Researcher: The surface this nanobody covers mixes helices, strands and loops on the MpsC domain-containing protein from Stanieria, a Na+-translocating membrane potential-generating system protein. Here are the two sequences, each numbered straight along its chain rather than by an antibody scheme.
Target: MSNQSINKKALEDILSPKIKSIYKNQLKHQLDNISYYLFERTLIVILEGTVTAPEKILNNHQKICLAKQVRKVIDNAIQPQIRSIIEEAMNVKVIDFLCDTTLESNCTSAIVIFERQKPLNSSI
Starting nanobody: QVQLQESGGGLVQAGGSLRLSCAASGRLSSRYAMAWFRQTPGKEREFVAAIYLSNDKTLYADSVKGRLTISRGNAKNTVSLQMNVLKPDDTAVYYCAAIIFGSDRGPDYWGQGTQVTVSS

A model of the two together, with the target as the first chain:
Amino acid sequence: MSNQSINKKALEDILSPKIKSIYKNQLKHQLDNISYYLFERTLIVILEGTVTAPEKILNNHQKICLAKQVRKVIDNAIQPQIRSIIEEAMNVKVIDFLCDTTLESNCTSAIVIFERQKPLNSSI
Amino acid sequence: QVQLQESGGGLVQAGGSLRLSCAASGRLSSRYAMAWFRQTPGKEREFVAAIYLSNDKTLYADSVKGRLTISRGNAKNTVSLQMNVLKPDDTAVYYCAAIIFGSDRGPDYWGQGTQVTVSS
């Protein structure tokens, strides 16, 4: 009795440590959770807990515009690395990558579209 | 079906080397990756390394980069994990897996595991 939810679990085991490492090493920040939803050529990744302590301080002191500017810089630096990790780990070309962060929900969401793959070969 | 069998585990002193092998019986599509995972008691299984059968590209966990090397074995449907400069933290059961991604995915296959113990 194997394997249907296990396919998603193996992908998570490969991707999550690499994505968490980006946040830890470059921002000294720990994510709360990473969720994955894979269907056809689409992977949805939801990163919970991406807003950093400095951003929360700025937001709490009514510096929301500055917090958003900081967030844009962080996303521009981090999102291409997330894209690259996914493309490498899945060994499939990414043709579109849409990613955004909501300060209010403390979540970053990515929608990743892959190049079409060949059907699974029958070797008989 | 595909069956995976690991070999080469054992006890080794810190700083030593070990070579694990995994042989697959049956047929695997070239869309599979063969991979190594490891698990210590009470912890979640962690990814170690993979090699993609379609193009021999390799992927490593950051924690093992530079010390562990995955490669295709000489025998058909065999992969190896060369483990150098071993540390007590590398002590774990090492599992071979054949995994596949994508919309028309076949099943993943897992081996029984082989124990690696690194003494200080």
């Amino acid at each position: 009795m194997s394997n249907q939810s296990i396919n998603k679990k193996a992908l998570e085991d490969i991707l999550s440590p690499k994505i968490k490492s980006i946040y830890k090493n470059q921002l000294k920040h720990q994510l709360d959770n990473i969720s994955y939803y894979l269907f056809e050529r689409t992977l949805i990744v939801i990163l919970e807990g991406t807003v950093t302590a400095p951003e929360k301080i700025l937001n709490n002191h009514q510096k929301i515009c500055l917090a958003k500017q900081v967030r844009k810089v962080i996303d521009n630096a981090i999102q291409p690395q997330i894209r690259s990790i996914i493309e490498e780990a899945m060994n499939v070309k990414v043709i579109d990558f849409l990613c955004d962060t909501t300060l209010e929900s403390n979540c970053t969401s990515a929608i990743v579209i892959f190049e079409r793959q060949k059907p699974l070969n029958s070797s008989i | 079906q595909v069956q995976l069998q690991e070999s080469g585990g054992g006890l080794v002193q810190a700083g030593g080397s070990l070579r694990l092998s995994c042989a697959a019986s049956g047929r695997l599509s070239s869309r599979y990756a063969m991979a190594w995972f490891r698990q210590t008691p009470g912890k979640e299984r962690e990814f170690v390394a993979a090699i993609y059968l379609s193009n021999d590209k390799t992927l490593y966990a950051d924690s093992v980069k530079g010390r562990l090397t995955i490669s295709r074995g000489n025998a058909k449907n065999t992969v190896s994990l060369q483990m150098n400069v071993l540390k007590p933290d590398d002590t774990a059961v090492y599992y071979c897996a054949a995994i596949i991604f994508g919309s028309d995915r076949g099943p993943d296959y897992w081996g029984q595991g082989t124990q690696v113990t690194v003494s200080s």
What does that surface offer, and how does the starting nanobody use it?

Modeller: It offers three kinds of ground. One helical stretch of the target, around Ala10 and Ile14, is greasy. A second patch runs from Glu88 to Asn91, with exposed backbone and polar side chains. The third is the loop from Gln117 to Leu120. In the starting model, the binder's Phe47 and Leu59 pack on the target's Ile14, as does Phe101 from CDR3. Tyr52, Ser54 and Asn55 in CDR2 hydrogen-bond around the target's Ala89 and Asn91, and Arg31 in CDR1 holds Gln117 and the backbone of Lys118. The structures and the binding outcomes are all computed, not measured, and either could be mistaken.

Researcher: Then the starting design is the first baseline. Take serine 29 to valine in CDR1 together with arginine 105 to leucine in CDR3. Is the pair likely to make the binder stickier toward the target?

Modeller: No, the prediction is less sticky, by a plain margin, so the baseline stays. Ser29 only grazes the target's Leu120, and Arg105 has no lasting contact with the target. The variant has no reliably predicted pose, so its contacts can't explain the drop. One possible reason is that leucine gives up a positive charge near an acidic residue, the target's Glu40, but the two substitutions can't be separated.

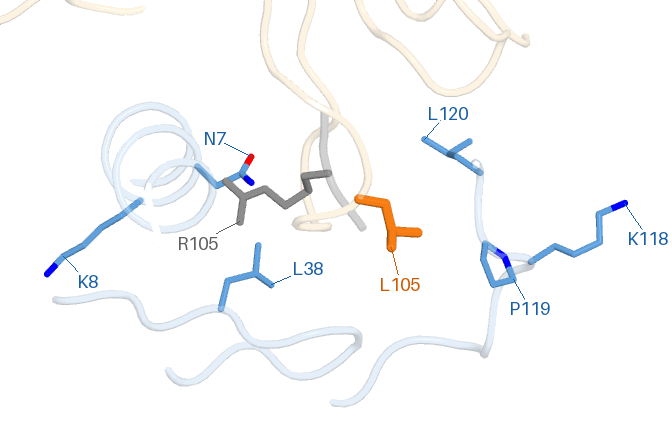
Arginine 105 (gray) to leucine (orange) on the binder, with the target's Asn7, Lys8, Leu38, Lys118, Pro119 and Leu120 in blue. The close-ups each come from a single predicted structure, whose polar contacts are dashed; the description keeps to bonds found in a majority of the models.

Researcher: Staying in CDR3, categorise isoleucine 99 to arginine with aspartate 104 to leucine: affinity-enhancing, affinity-reducing or affinity-neutral?

Modeller: Affinity-reducing, and by a large predicted margin. The baseline is unchanged. Neither Ile99 nor Asp104 makes a steady contact with the target beforehand, and the variant's pose is too uncertain to read. The pair swaps a greasy side chain for a charged one and a charged one for a greasy one, and the contacts don't say which swap hurts.

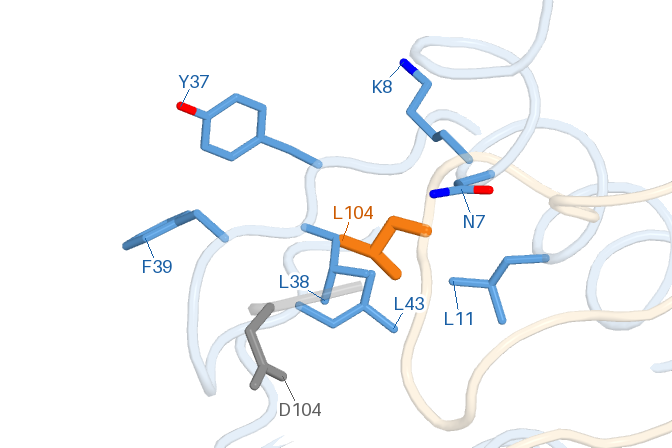
Aspartate 104 to leucine, laid onto the earlier design's pose, near the target's Asn7, Lys8, Leu11, Tyr37, Leu38, Phe39 and Leu43.

Researcher: Next is a single substitution in CDR3, glycine 102 to valine. Would this variant bind the target weaker than the running best, or stronger?

Modeller: Stronger, most likely, by a plain margin, so it becomes the new baseline. Gly102 has no side chain and just brushes the target's Leu38. Val102 packs on the target's Met90, Val92 and Phe114. The likely reason is simple: a greasy side chain now covers a greasy patch that glycine left bare.

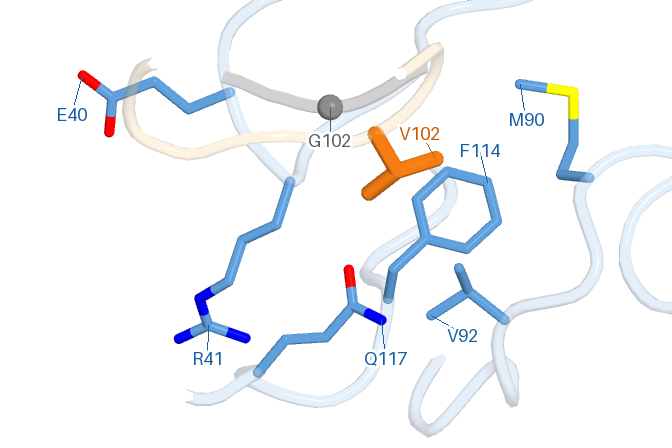
Glycine 102 to valine, beside the target's Glu40, Arg41, Met90, Val92, Phe114 and Gln117.

Researcher: With Val102 in the baseline, tell me what leucine 28 to methionine plus phenylalanine 101 to leucine does to affinity for the target.

Modeller: It is predicted to leave affinity about unchanged, and the baseline stays. Residue 28, in CDR1, has no steady contact with the target before or after. In CDR3, Phe101 packs on the target's Ala10, Ile14 and Met90, while Leu101 keeps only Ile14. Elsewhere the binder gains contacts, including a salt bridge from Asp62 to the target's Lys18, which may offset the smaller side chain.

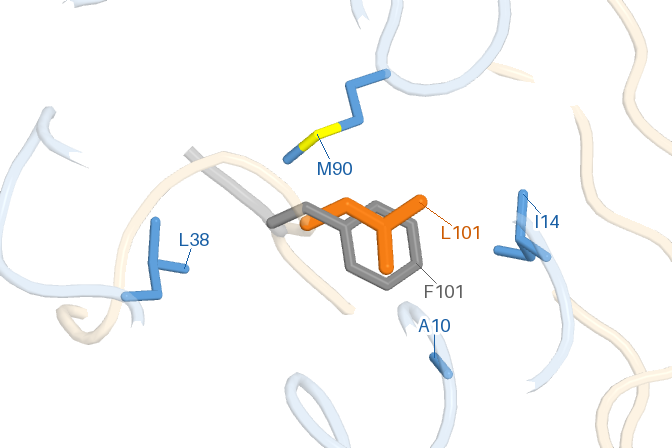
Phenylalanine 101 to leucine, with the target's Ala10, Ile14, Leu38 and Met90.

Researcher: Now aspartate 104 to serine, on its own. Determine whether binding rises.

Modeller: No, it is predicted to fall, and a long way. The baseline keeps Asp104. That is hard to square with the contacts: Asp104 sits near the target's Glu40, which has the same charge, so removing it might look like a relief. The variant has no dependable pose, and the reason stays open.

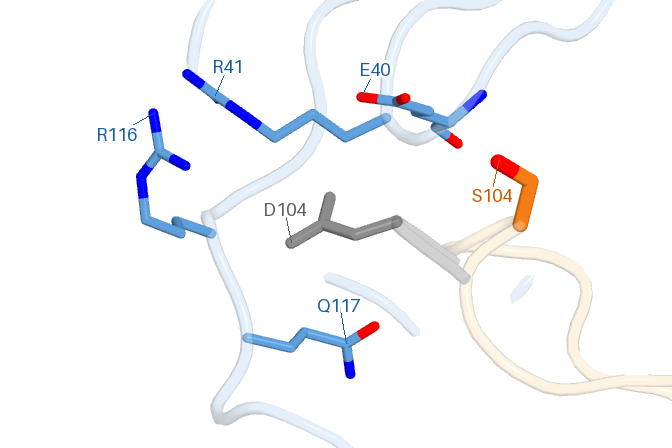
Aspartate 104 to serine, laid onto the earlier design's pose, near the target's Glu40, Arg41, Arg116 and Gln117.

Researcher: Moving to CDR1 and CDR2: serine 29 to threonine with tyrosine 52 to glutamate. Is that likely to make the binder stickier?

Modeller: No, likely far less sticky, so the baseline holds. Ser29 barely reaches the target's Leu120. Tyr52 does much more: its side chain hydrogen-bonds to the backbone of the target's Ala89 and Met90 and packs on Met90 and Asn91. Glutamate lacks the aromatic ring and adds a negative charge, which probably suits this spot poorly. The new pose is unreliable, though, and threonine 29 came along too.

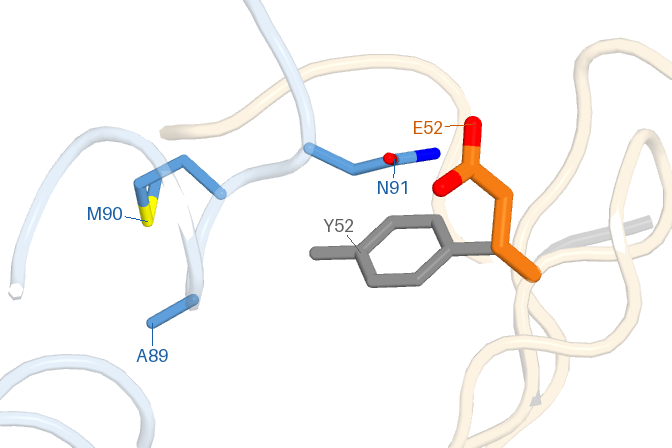
Tyrosine 52 to glutamate, laid onto the earlier design's pose, with the target's Ala89, Met90 and Asn91.

Researcher: Categorise aspartate 108 to glutamine, late in CDR3, by its effect on affinity.

Modeller: Affinity-neutral, as predicted, and the baseline keeps Asp108. The aspartate packs on the target's Asn3. Gln108 keeps that packing and adds a hydrogen bond to the target's Asn7. The longer, uncharged side chain fits, but the extra bond alone doesn't seem to buy a measurable gain in the model.

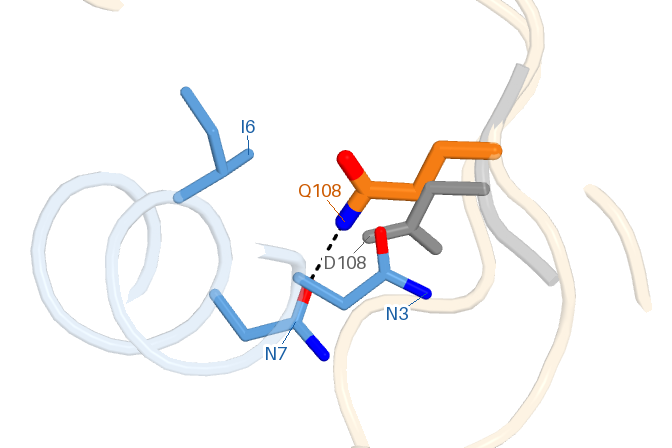
Aspartate 108 to glutamine, with the target's Asn3, Ile6 and Asn7.

Researcher: Would the variant with arginine 31 to glycine and tyrosine 52 to histidine bind weaker than the running best, or stronger?

Modeller: Weaker, most likely, and by a large margin; the baseline stays. Arg31 grips the target's Gln117, the backbone of Lys118 and Leu120, and glycine has no side chain to do any of that. Histidine replaces Tyr52 on the Ala89 to Asn91 stretch. Either loss could matter, but the pose is uncertain and the two can't be told apart.

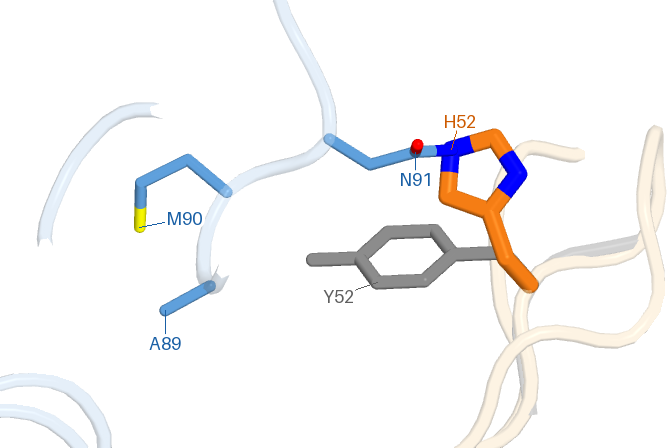
Tyrosine 52 to histidine, laid onto the earlier design's pose, with the target's Ala89, Met90 and Asn91.

Researcher: Back to CDR3, with two substitutions at once: serine 103 to aspartate and aspartate 108 to glutamine. What does the pair do to affinity?

Modeller: It raises it, by a large predicted margin, and both substitutions enter the new baseline. Gln108 again packs on the target's Asn3 and bonds to Asn7. Since that change alone was neutral, the gain seems to need Asp103, by itself or in combination. Yet Asp103 only grazes the target's Asn7 and Leu38, and Ser103's backbone bond with Glu40 is lost. The gains lie elsewhere: Asp62 forms a salt bridge with the target's Lys18, and the backbones of Ile100 and Phe101 bond to Asn7. Asp103 may act indirectly, through the loop.

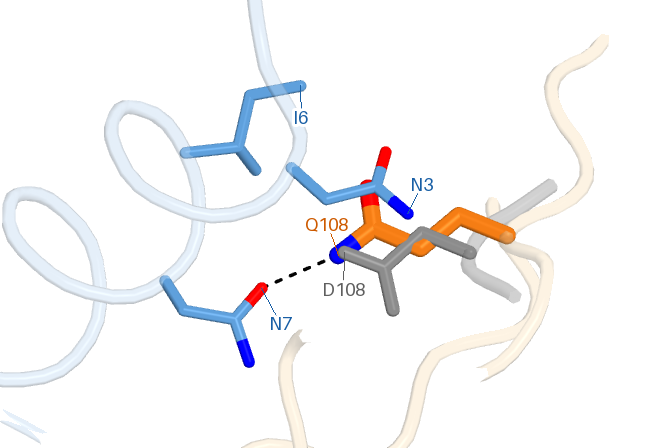
Aspartate 108 to glutamine in the paired variant, with the target's Asn3, Ile6 and Asn7.

Researcher: Valine 102 to alanine, then. Does binding rise?

Modeller: No, it is predicted to fall, by a plain margin, so Val102 stays. Valine packs on the target's Met90 and Phe114; alanine keeps only Phe114. The backbone bonds from Ile100 and Phe101 to the target's Asn7 also go, while Asp104 picks up a bond to the backbone of Glu40. The smaller side chain probably covers too little of the greasy patch.

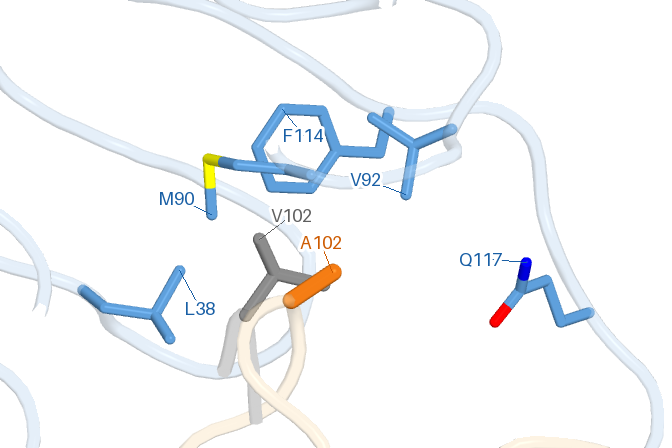
Valine 102 to alanine, with the target's Leu38, Met90, Val92, Phe114 and Gln117.

Researcher: And valine 102 to glycine with arginine 105 to glycine? Is that likely to be stickier?

Modeller: No, likely much less sticky, and the baseline is unchanged. Gly102 merely skims the target where valine packed. Arg105 in the current baseline packs on the target's Glu40 and forms a salt bridge with it, and glycine can do neither. Losing greasy cover and a charge pair together plausibly explains the fall, without showing how much each contributes.

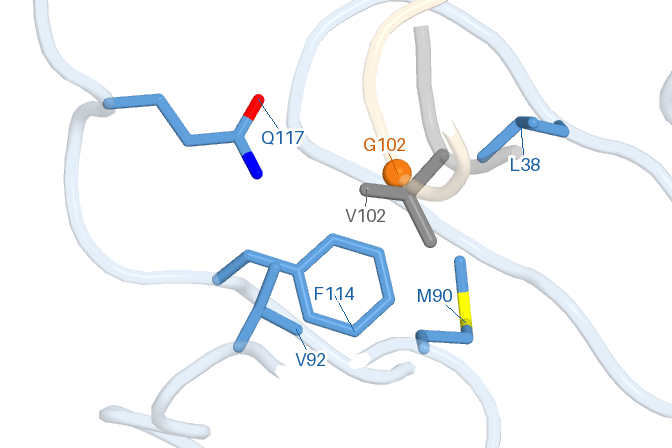
Valine 102 to glycine, with the target's Leu38, Met90, Val92, Phe114 and Gln117.

Researcher: Categorise tyrosine 32 to phenylalanine, a single substitution in CDR1.

Modeller: Affinity-reducing, with a large predicted drop; Tyr32 stays in the baseline. Tyr32 packs on the target's Leu120, whereas Phe32 has no steady contact. The pose shifts, and Arg31 loses its hold on the target's Gln117. Only a hydroxyl group separates the two side chains, so it seems to matter here, though the contacts don't show how.

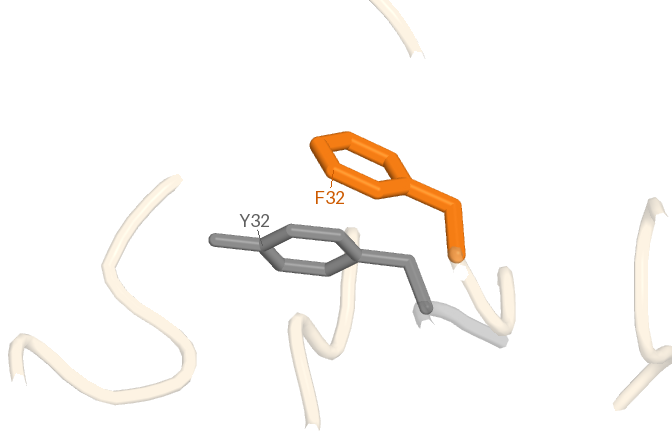
Tyrosine 32 to phenylalanine, with the old binder laid onto the new pose; no target residue is close enough to be drawn.

Researcher: Would asparagine 55 to tyrosine in CDR2, with glutamine 108 to tyrosine in CDR3, bind weaker or stronger than the running best?

Modeller: Weaker, most likely, by a large margin, so neither is kept. Asn55 trades its hydrogen bond to the target's Asn91 for packing. Tyr108 keeps the contacts with Asn3 and Asn7 and adds Ile6. Meanwhile Arg31 loses Gln117 and Tyr52 loses its packing on Met90. Two bulkier side chains may disturb their neighbours, but which one is to blame is unclear.

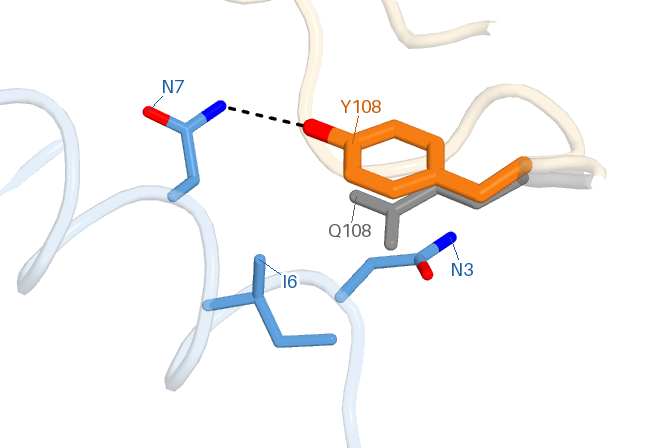
Glutamine 108 to tyrosine, with the target's Asn3, Ile6 and Asn7.

Researcher: Tell me what aspartate 103 to asparagine does to affinity.

Modeller: It lowers it, by a large predicted margin, and the baseline keeps Asp103. Asn103 still grazes the target's Asn7, but no longer Leu38. Further off, the salt bridge from Asp62 to the target's Lys18 disappears. The two side chains are nearly the same size, so the negative charge is probably what counts, even without a direct partner on the target.

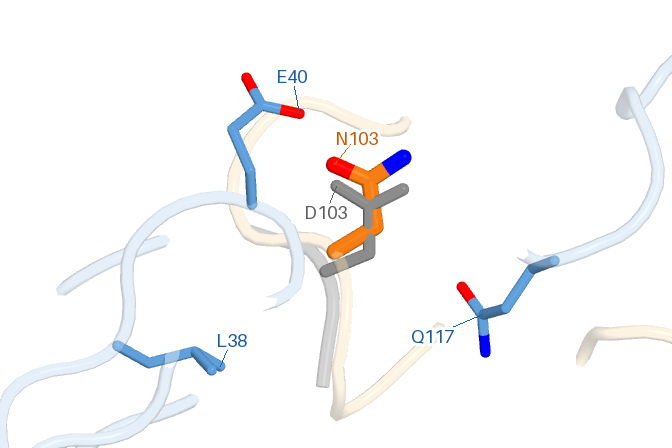
Aspartate 103 to asparagine, with the target's Leu38, Glu40 and Gln117.

Researcher: Finally, lysine 57 to phenylalanine in CDR2 with phenylalanine 101 to tyrosine in CDR3. Does binding rise?

Modeller: No, it is predicted to fall far, so the baseline stands. Lys57 forms a salt bridge with the target's Glu88, and phenylalanine has no charge to replace it. Phe101 packs on the target's Ala10 and Ile14, while Tyr101 only brushes Ile6, Asn7 and Leu38. The whole pose differs, so the blame can't be divided.

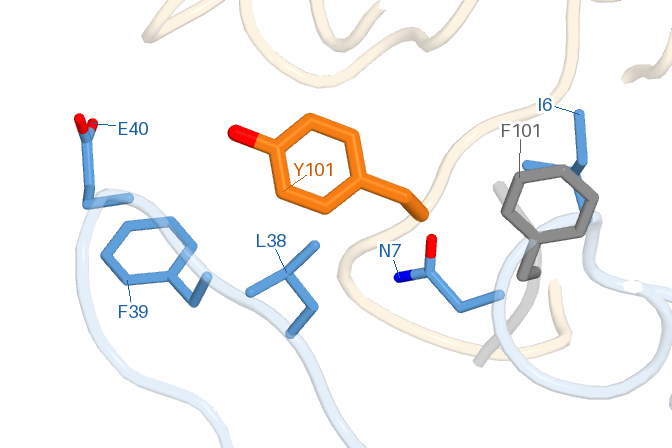
Phenylalanine 101 to tyrosine, with the old binder laid onto the new pose, near the target's Ile6, Asn7, Leu38, Phe39 and Glu40.

Researcher: So which design comes out best overall?

Modeller: The one with glycine 102 to valine, serine 103 to aspartate and aspartate 108 to glutamine. It is predicted to bind far better than the starting nanobody, with a confidently modelled interface.
Final nanobody: QVQLQESGGGLVQAGGSLRLSCAASGRLSSRYAMAWFRQTPGKEREFVAAIYLSNDKTLYADSVKGRLTISRGNAKNTVSLQMNVLKPDDTAVYYCAAIIFVDDRGPQYWGQGTQVTVSS

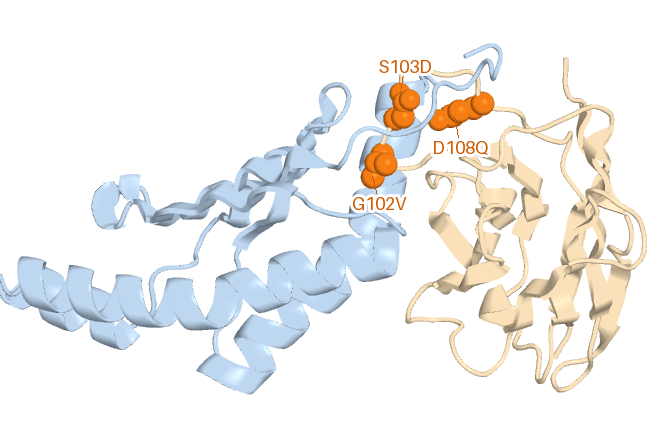
The whole final complex, target in pale blue and binder in pale orange, with Val102, Asp103 and Gln108 as orange spheres.

Researcher: What, then, does this target want from a binder?

Modeller: The predictions favor a greasy side chain at binder position 102, against the target's Met90 and Phe114: valine beats both glycine and alanine. They favor aspartate at 103 and at 104, where single substitutions to asparagine and serine cost a lot, though the contacts explain neither well. Tyrosine belongs at 32, since even phenylalanine falls short.

Other positions carry more doubt because their substitutions came in pairs. Tyr52 looks important on the target's Ala89 to Asn91 stretch, and both variants that replace it do badly. Arg31 for Gln117, Lys57 for Glu88 and Arg105 for Glu40 look worth keeping, each as a positively charged side chain. Position 101 seems to want something greasy: leucine passes alongside a change at 28, while tyrosine fares badly alongside the loss of Lys57. Position 108 accepts aspartate or glutamine about equally on its own.

What to avoid, on these predictions, is shaving side chains off the greasy patch, dropping charges from the CDR3 loop, and assuming that a residue with few visible contacts is free to change.